# Substitutions in a minibinder against a cystatin domain-containing protein

The target was a cystatin domain-containing protein from Apioideae.

Target sequence: MAQKYYILILLLSLSSIPGHFSDSAVGRKGLAGGWQAIKNANDPIIQEIGKFAVAAFNLVHNKNLVFQGVIKGETQIVAGTNFRLTISVKDMDVSMNVSINYQATVFDQPWTHTRNLTSFKPM

Starting binder: PIKAYRFINSLDVPEEMKEHFKFLLRVHTGAPPGSEDADLPPEQEERDLQLAKSIALQILSNQ

All structures and binding effects described here were predicted by computer, and none was measured in a laboratory.

## Step 1: T29I

T29I, in the binder's second helix, improved the modelled interface and became the running best. Threonine and isoleucine both only grazed target K39, so the contacts did not explain the gain.

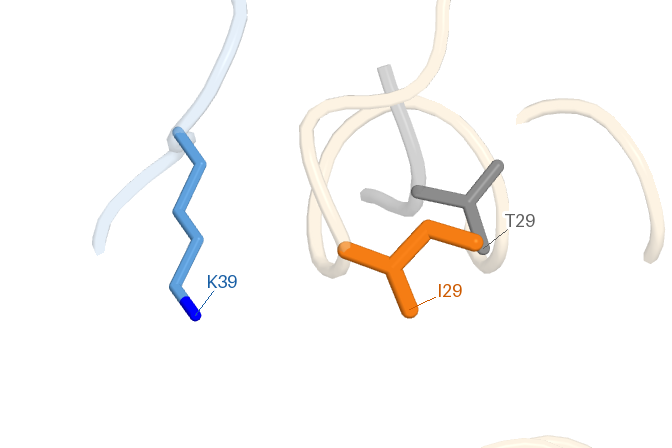
T29I beside target K39, with the old side chain gray, the new one orange and the target blue. In every panel, a dashed line is a polar contact in that particular model; the text counts only contacts that most of the models share.

## Step 2: I29V+S54N

With I29V+S54N, predicted affinity was lower, and the pair was dropped. V29 remained at the fringe of target K39. In the binder's third helix, S54 had brushed target V26, whereas N54 rested against target L31. Either substitution could have caused the decline.

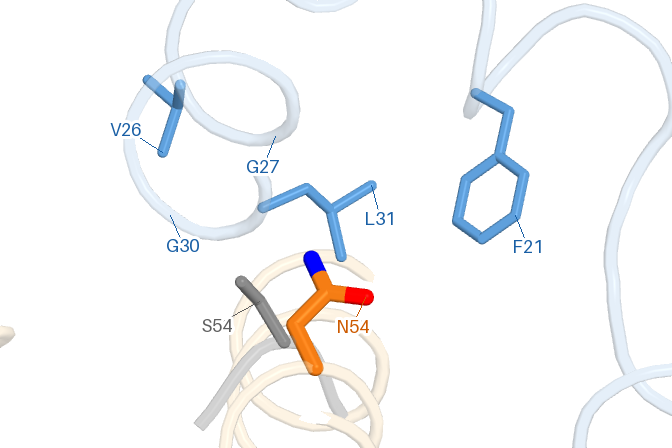
S54N with target F21, V26 and L31.

## Step 3: V27I

The binder carrying V27I, in the second helix, was predicted to bind better and became the running best. Isoleucine kept valine's packing against target I38 and D43 and its backbone hydrogen bonds with target K39 and N40. It also reached target I46, suggesting that the extra carbon filled spare hydrophobic space.

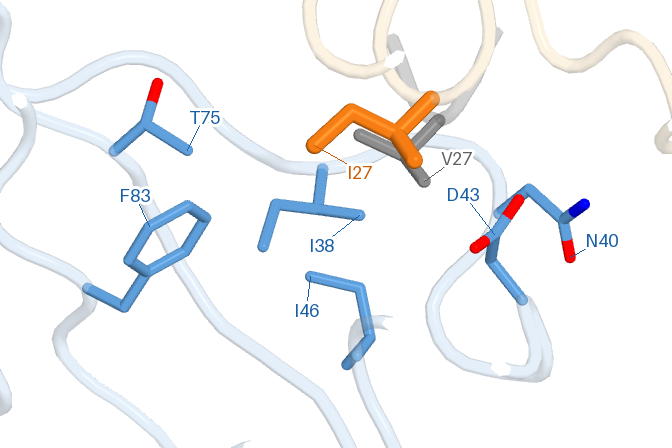
V27I among target I38, N40, D43 and I46.

## Step 4: I55G

The modelled interface deteriorated sharply with I55G, which was discarded. This third-helix isoleucine had packed against target I77, which glycine hardly reached. The binder shifted, and its losses included F7's contact with target L10 and Q63's hydrogen bond to the target A79 backbone. Glycine probably cost both hydrophobic contact and helix stability.

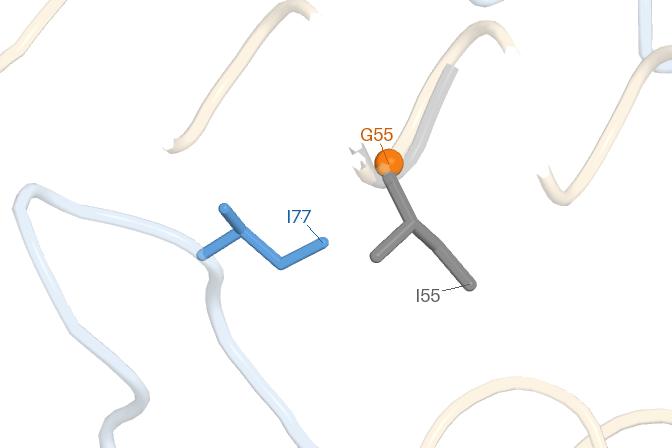
I55G near target I77, with the old binder laid onto the new pose.

## Step 5: I59K+N62M

Predicted affinity was much lower with I59K+N62M, late in the third helix, and neither was kept. I59 had touched target I77 and W111; lysine lost W111 but hydrogen-bonded to target T81 and the G80 backbone. M62 kept asparagine's contact with target V78 but lost A79. The new polar bonds apparently could not replace the lost packing, though neither substitution was tested alone.

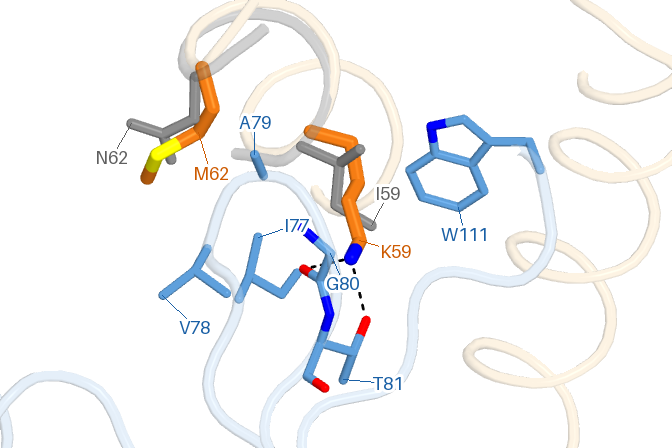
I59K+N62M with target I77, V78, A79, G80, T81 and W111.

## Step 6: R26F+I55T

R26F+I55T was predicted to bind far worse and was rejected. Binder R26 had formed a salt bridge with target D43, and I55 had lain against target I77. The variant could not be placed reliably on the target, perhaps because of the missing charge, the more polar threonine, or both.

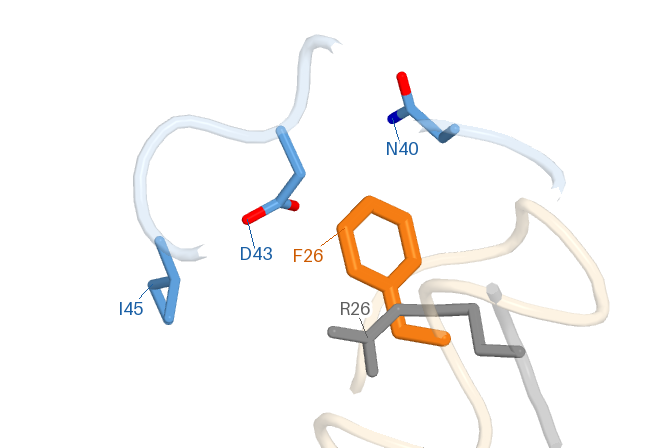
R26F with target N40, D43 and I45.

## Step 7: L51F

L51F, in the third helix, lowered predicted affinity and was set aside. Leucine had made no consistent target contact, while phenylalanine reached target Q36 and binder L57 picked up target I7. These added contacts left the decline unexplained.

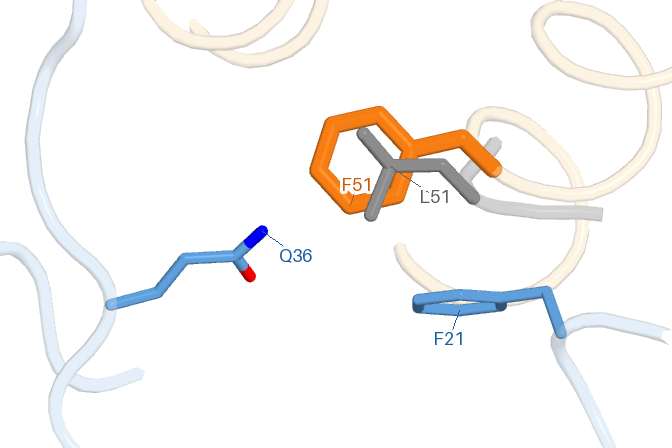
L51F with target F21 and Q36.

## Step 8: G30S

With G30S, in the loop after the second helix, the modelled interface deteriorated, so glycine stayed. Glycine had skimmed target K39 and N40, and serine skimmed only K39. Binder L24 gained target T81, but P33 left target P44 and Q63 lost a hydrogen bond to target W111. The loop may have depended on glycine's backbone freedom.

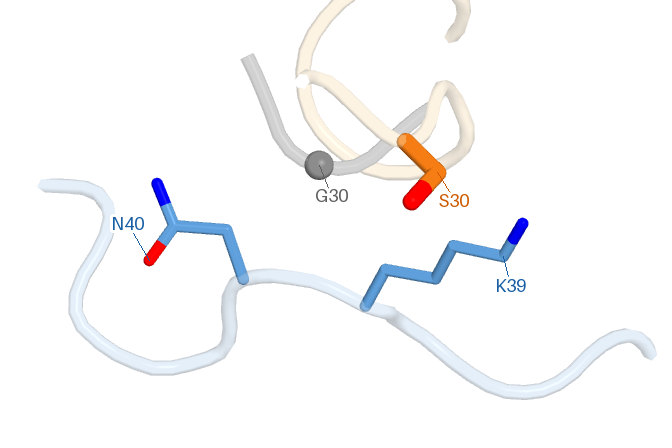
G30S beside target K39 and N40.

## Step 9: F7L

F7L, in the first helix, gave much lower predicted affinity and was not retained. Phenylalanine had sat against target L10, and the variant had no dependable binding pose. The smaller leucine may have covered too little of the target's hydrophobic N-terminal segment.

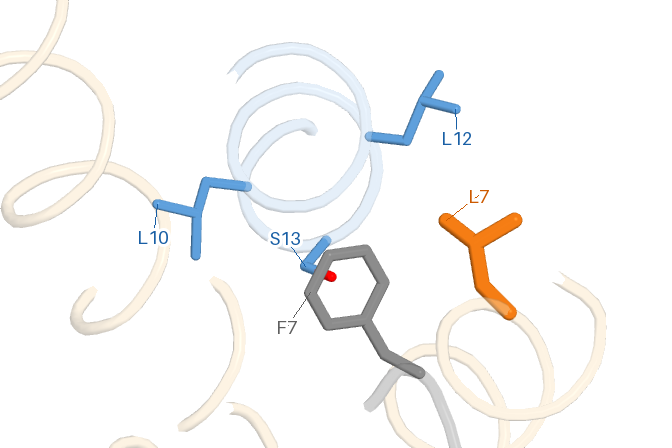
F7L with target L10, L12 and S13.

## Step 10: L60K

The L60K variant was predicted to bind far worse and was dropped. This third-helix leucine had only light contact with target Q3, I7 and L10, and lysine held no stable contact. Binder F7, L57 and Q58 also lost target L10, L11 and L31, respectively. A charge probably suited this largely nonpolar neighborhood poorly.

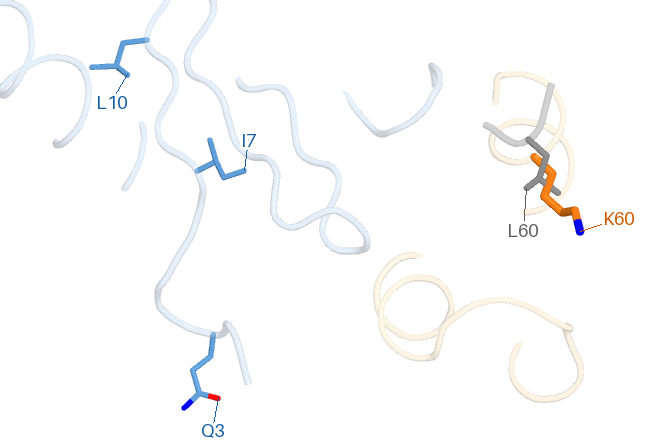
L60K with target Q3, I7 and L10.

## Step 11: L51P

L51P made the modelled interface deteriorate severely and was discarded. Although L51 had no lasting target contact to lose, the variant could not be positioned with confidence. Proline lacks a backbone amide hydrogen and likely disrupted the third helix, which carried several interface residues.

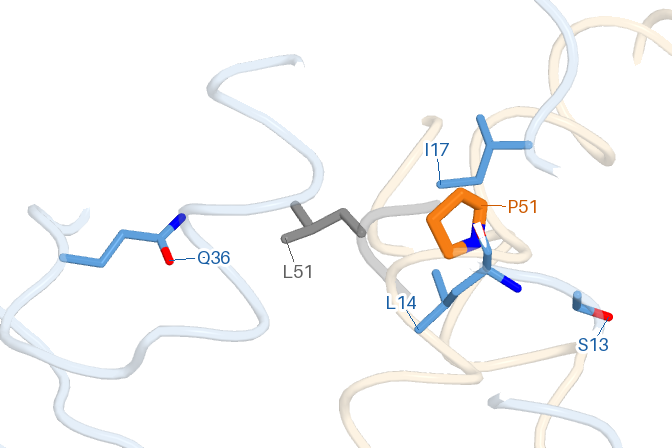
L51P laid onto the earlier design's pose, with target S13, L14, I17 and Q36.

## Step 12: L11E+E16N

Predicted affinity was lower with L11E+E16N, leaving the running best unchanged. In the binder's first loop, glutamate exchanged leucine's faint contact with target Y6 for a salt bridge and a backbone hydrogen bond to target K4. In the second helix, N16 kept target W111 but lost P110, and binder Q63 lost its hydrogen bond to that tryptophan. These losses may have outweighed the new bonds.

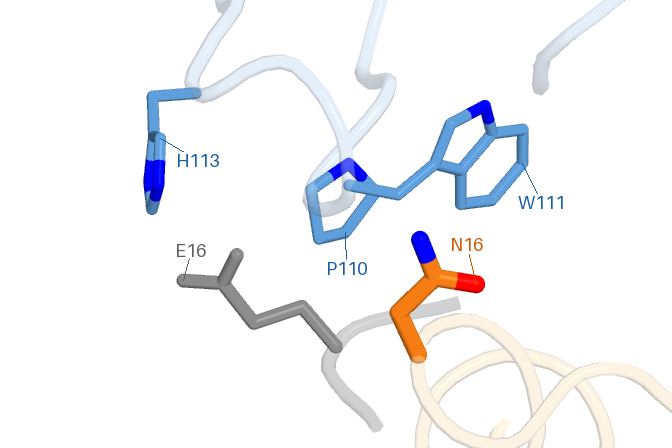
E16N with target P110, W111 and H113.

## Step 13: E16D+A56I

Predicted affinity was higher with E16D+A56I, and both joined the running best. D16 packed against target P110 and W111, as glutamate had. In the third helix, A56 had scarcely reached target L10, whereas I56 settled against target L12.

The pose shifted: binder F7 moved from target L10 to L12, and binder L11 and V13 gained target L8 and Y5, while contacts with target L11 and L31 were lost. A better hydrophobic fit to the target's N-terminal helix was a plausible cause, but neither substitution could be credited alone.

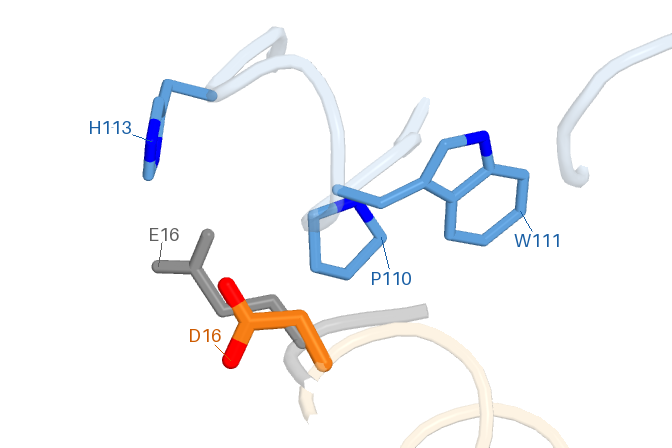
E16D with target P110, W111 and H113.

## Step 14: L60F

The modelled interface deteriorated greatly with L60F, so leucine remained. Both side chains contacted target Y5, L8 and I9. However, binder L11 lost target L8, and Q63 lost target Y5 and its bond to the A79 backbone. The bulkier ring may have displaced neighboring contacts.

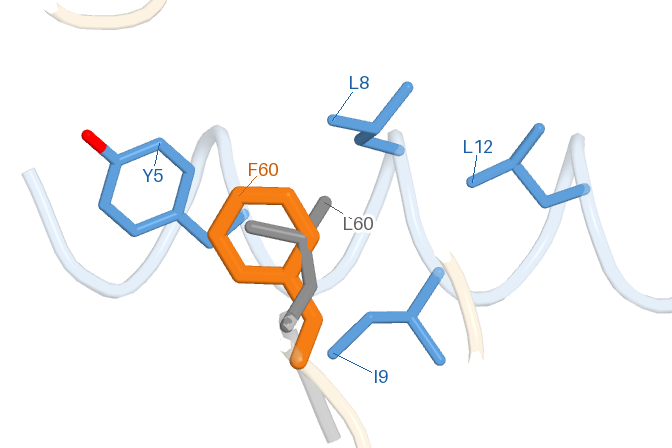
L60F among target Y5, L8, I9 and L12.

## Step 15: H20F

H20F, in the second helix, was predicted to bind much worse and was rejected. Phenylalanine preserved histidine's packing against target F83, P110 and W111, but could only touch target T81, where histidine had made a hydrogen bond. Binder D16 also lost target P110. That bond probably helped align the helix.

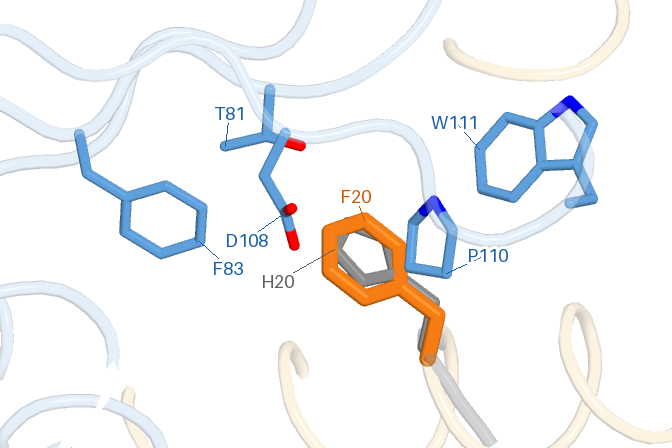
H20F among target T81, F83, P110 and W111.

## Step 16: L51I

L51I left predicted affinity about the same and was not adopted. Leucine had grazed target H20, while isoleucine grazed target K29, G30 and L31, and binder S54 lost target F21. This peripheral position seemed to tolerate an aliphatic residue of the same size.

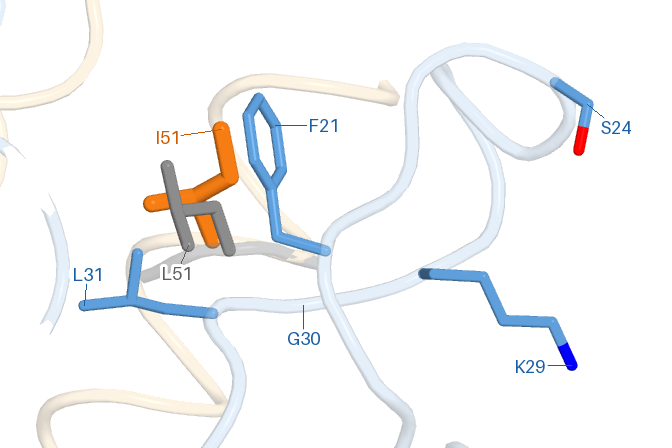
L51I with target F21, K29, G30 and L31.

## Step 17: L60A

With L60A the binder was predicted to bind worse, and the running best stood. The pose shifted, putting alanine against target L10 and L11 instead of Y5, L8 and I9. Binder F7 and L11 changed partners, and V13 lost target Y5. Alanine was probably too small to hold the earlier arrangement.

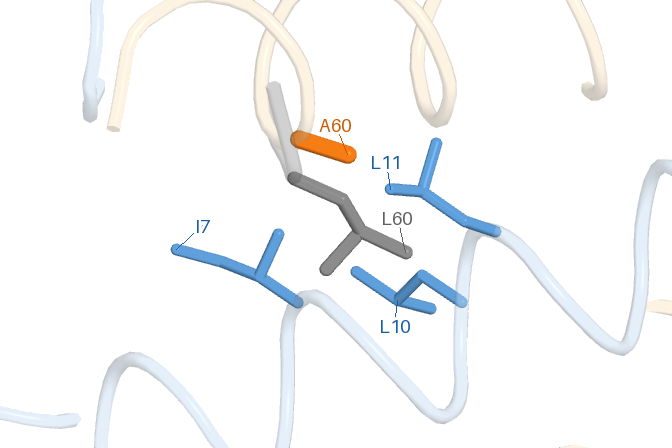
L60A with target I7, L10 and L11, the old binder laid onto the new pose.

## Step 18: L11Y

Much lower predicted affinity followed L11Y, which was discarded. The loop leucine had nestled against target L8, and no trustworthy pose emerged with tyrosine. Its larger ring and polar hydroxyl may have fitted that aliphatic contact poorly.

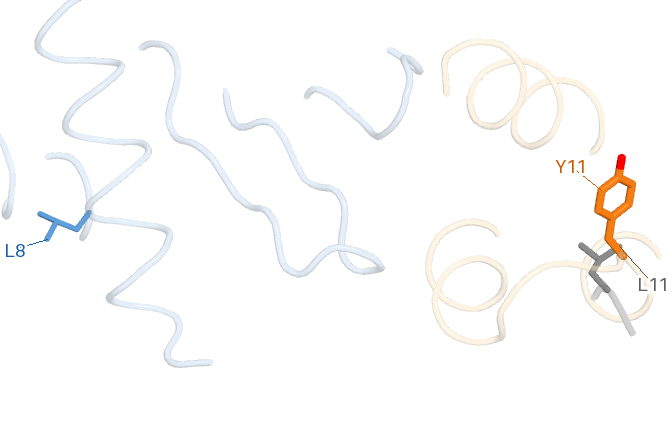
L11Y beside target L8.

## Step 19: F23W+E46R

F23W+E46R caused a large deterioration in the modelled interface, and neither was kept. In the second helix, F23 had contacted target D43, I45, I46, I49 and F83; tryptophan held only I45 and added P110. In the third helix, R46 reached target I17, where glutamate had lacked a regular partner. Binder H20 and L24 both lost target F83. Tryptophan may have been too large for the pocket, although its effect was not isolated.

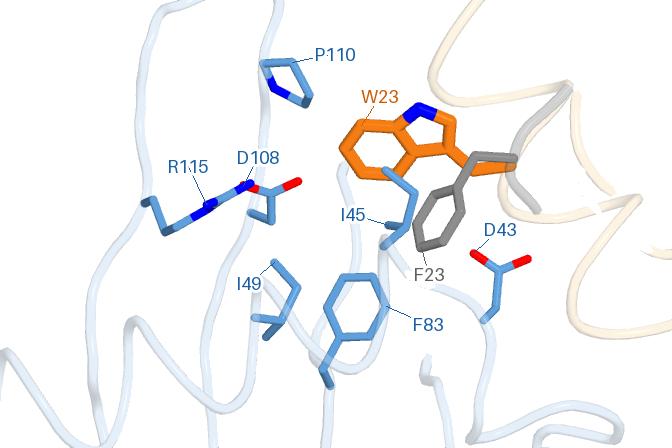
F23W with target D43, I45, I49, F83 and P110.

## The final design and what the target favors

The overall best came from step 13 and carried E16D+V27I+T29I+A56I. It was predicted to bind far better than the starting binder, with a confidently modelled interface.

Final binder: PIKAYRFINSLDVPEDMKEHFKFLLRIHIGAPPGSEDADLPPEQEERDLQLAKSIILQILSNQ

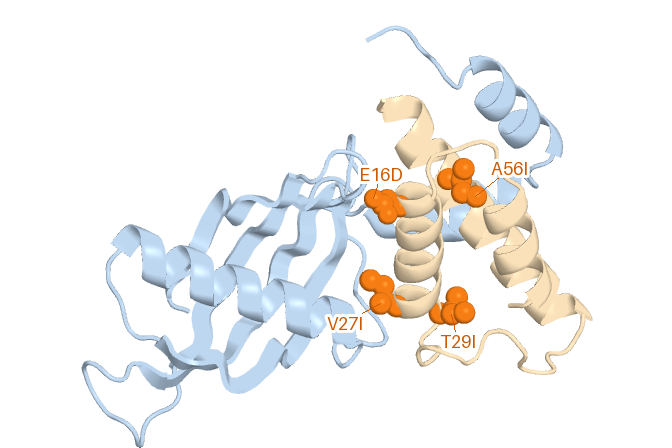
The final complex, with the target pale blue, the binder pale orange and side chains that differ from the start as orange spheres.

On the binder's second helix, the predictions favored histidine at 20, which both packed and hydrogen-bonded to target T81, and isoleucine at 27, which reached target I46. They also supported keeping F23 in the pocket around target I45, I49 and F83, R26 opposite target D43, and an acidic residue at 16, though these positions were changed only in pairs. Isoleucine was favored over threonine at 29 for no evident reason.

Elsewhere, the predictions favored hydrophobic side chains of matching size. Binder I55 and I59 covered target I77, while binder F7, L11, I56 and L60 met the target's N-terminal helix. That segment changed partners between models, so its exact pairings were less certain, but leucine at 60 outperformed smaller, larger and charged replacements.

The predictions argued against glycine or proline within the third helix, serine in place of G30, and aromatic rings at binder positions 11, 51 and 60. Variants that traded nonpolar packing for new hydrogen bonds or a salt bridge were also predicted to bind worse.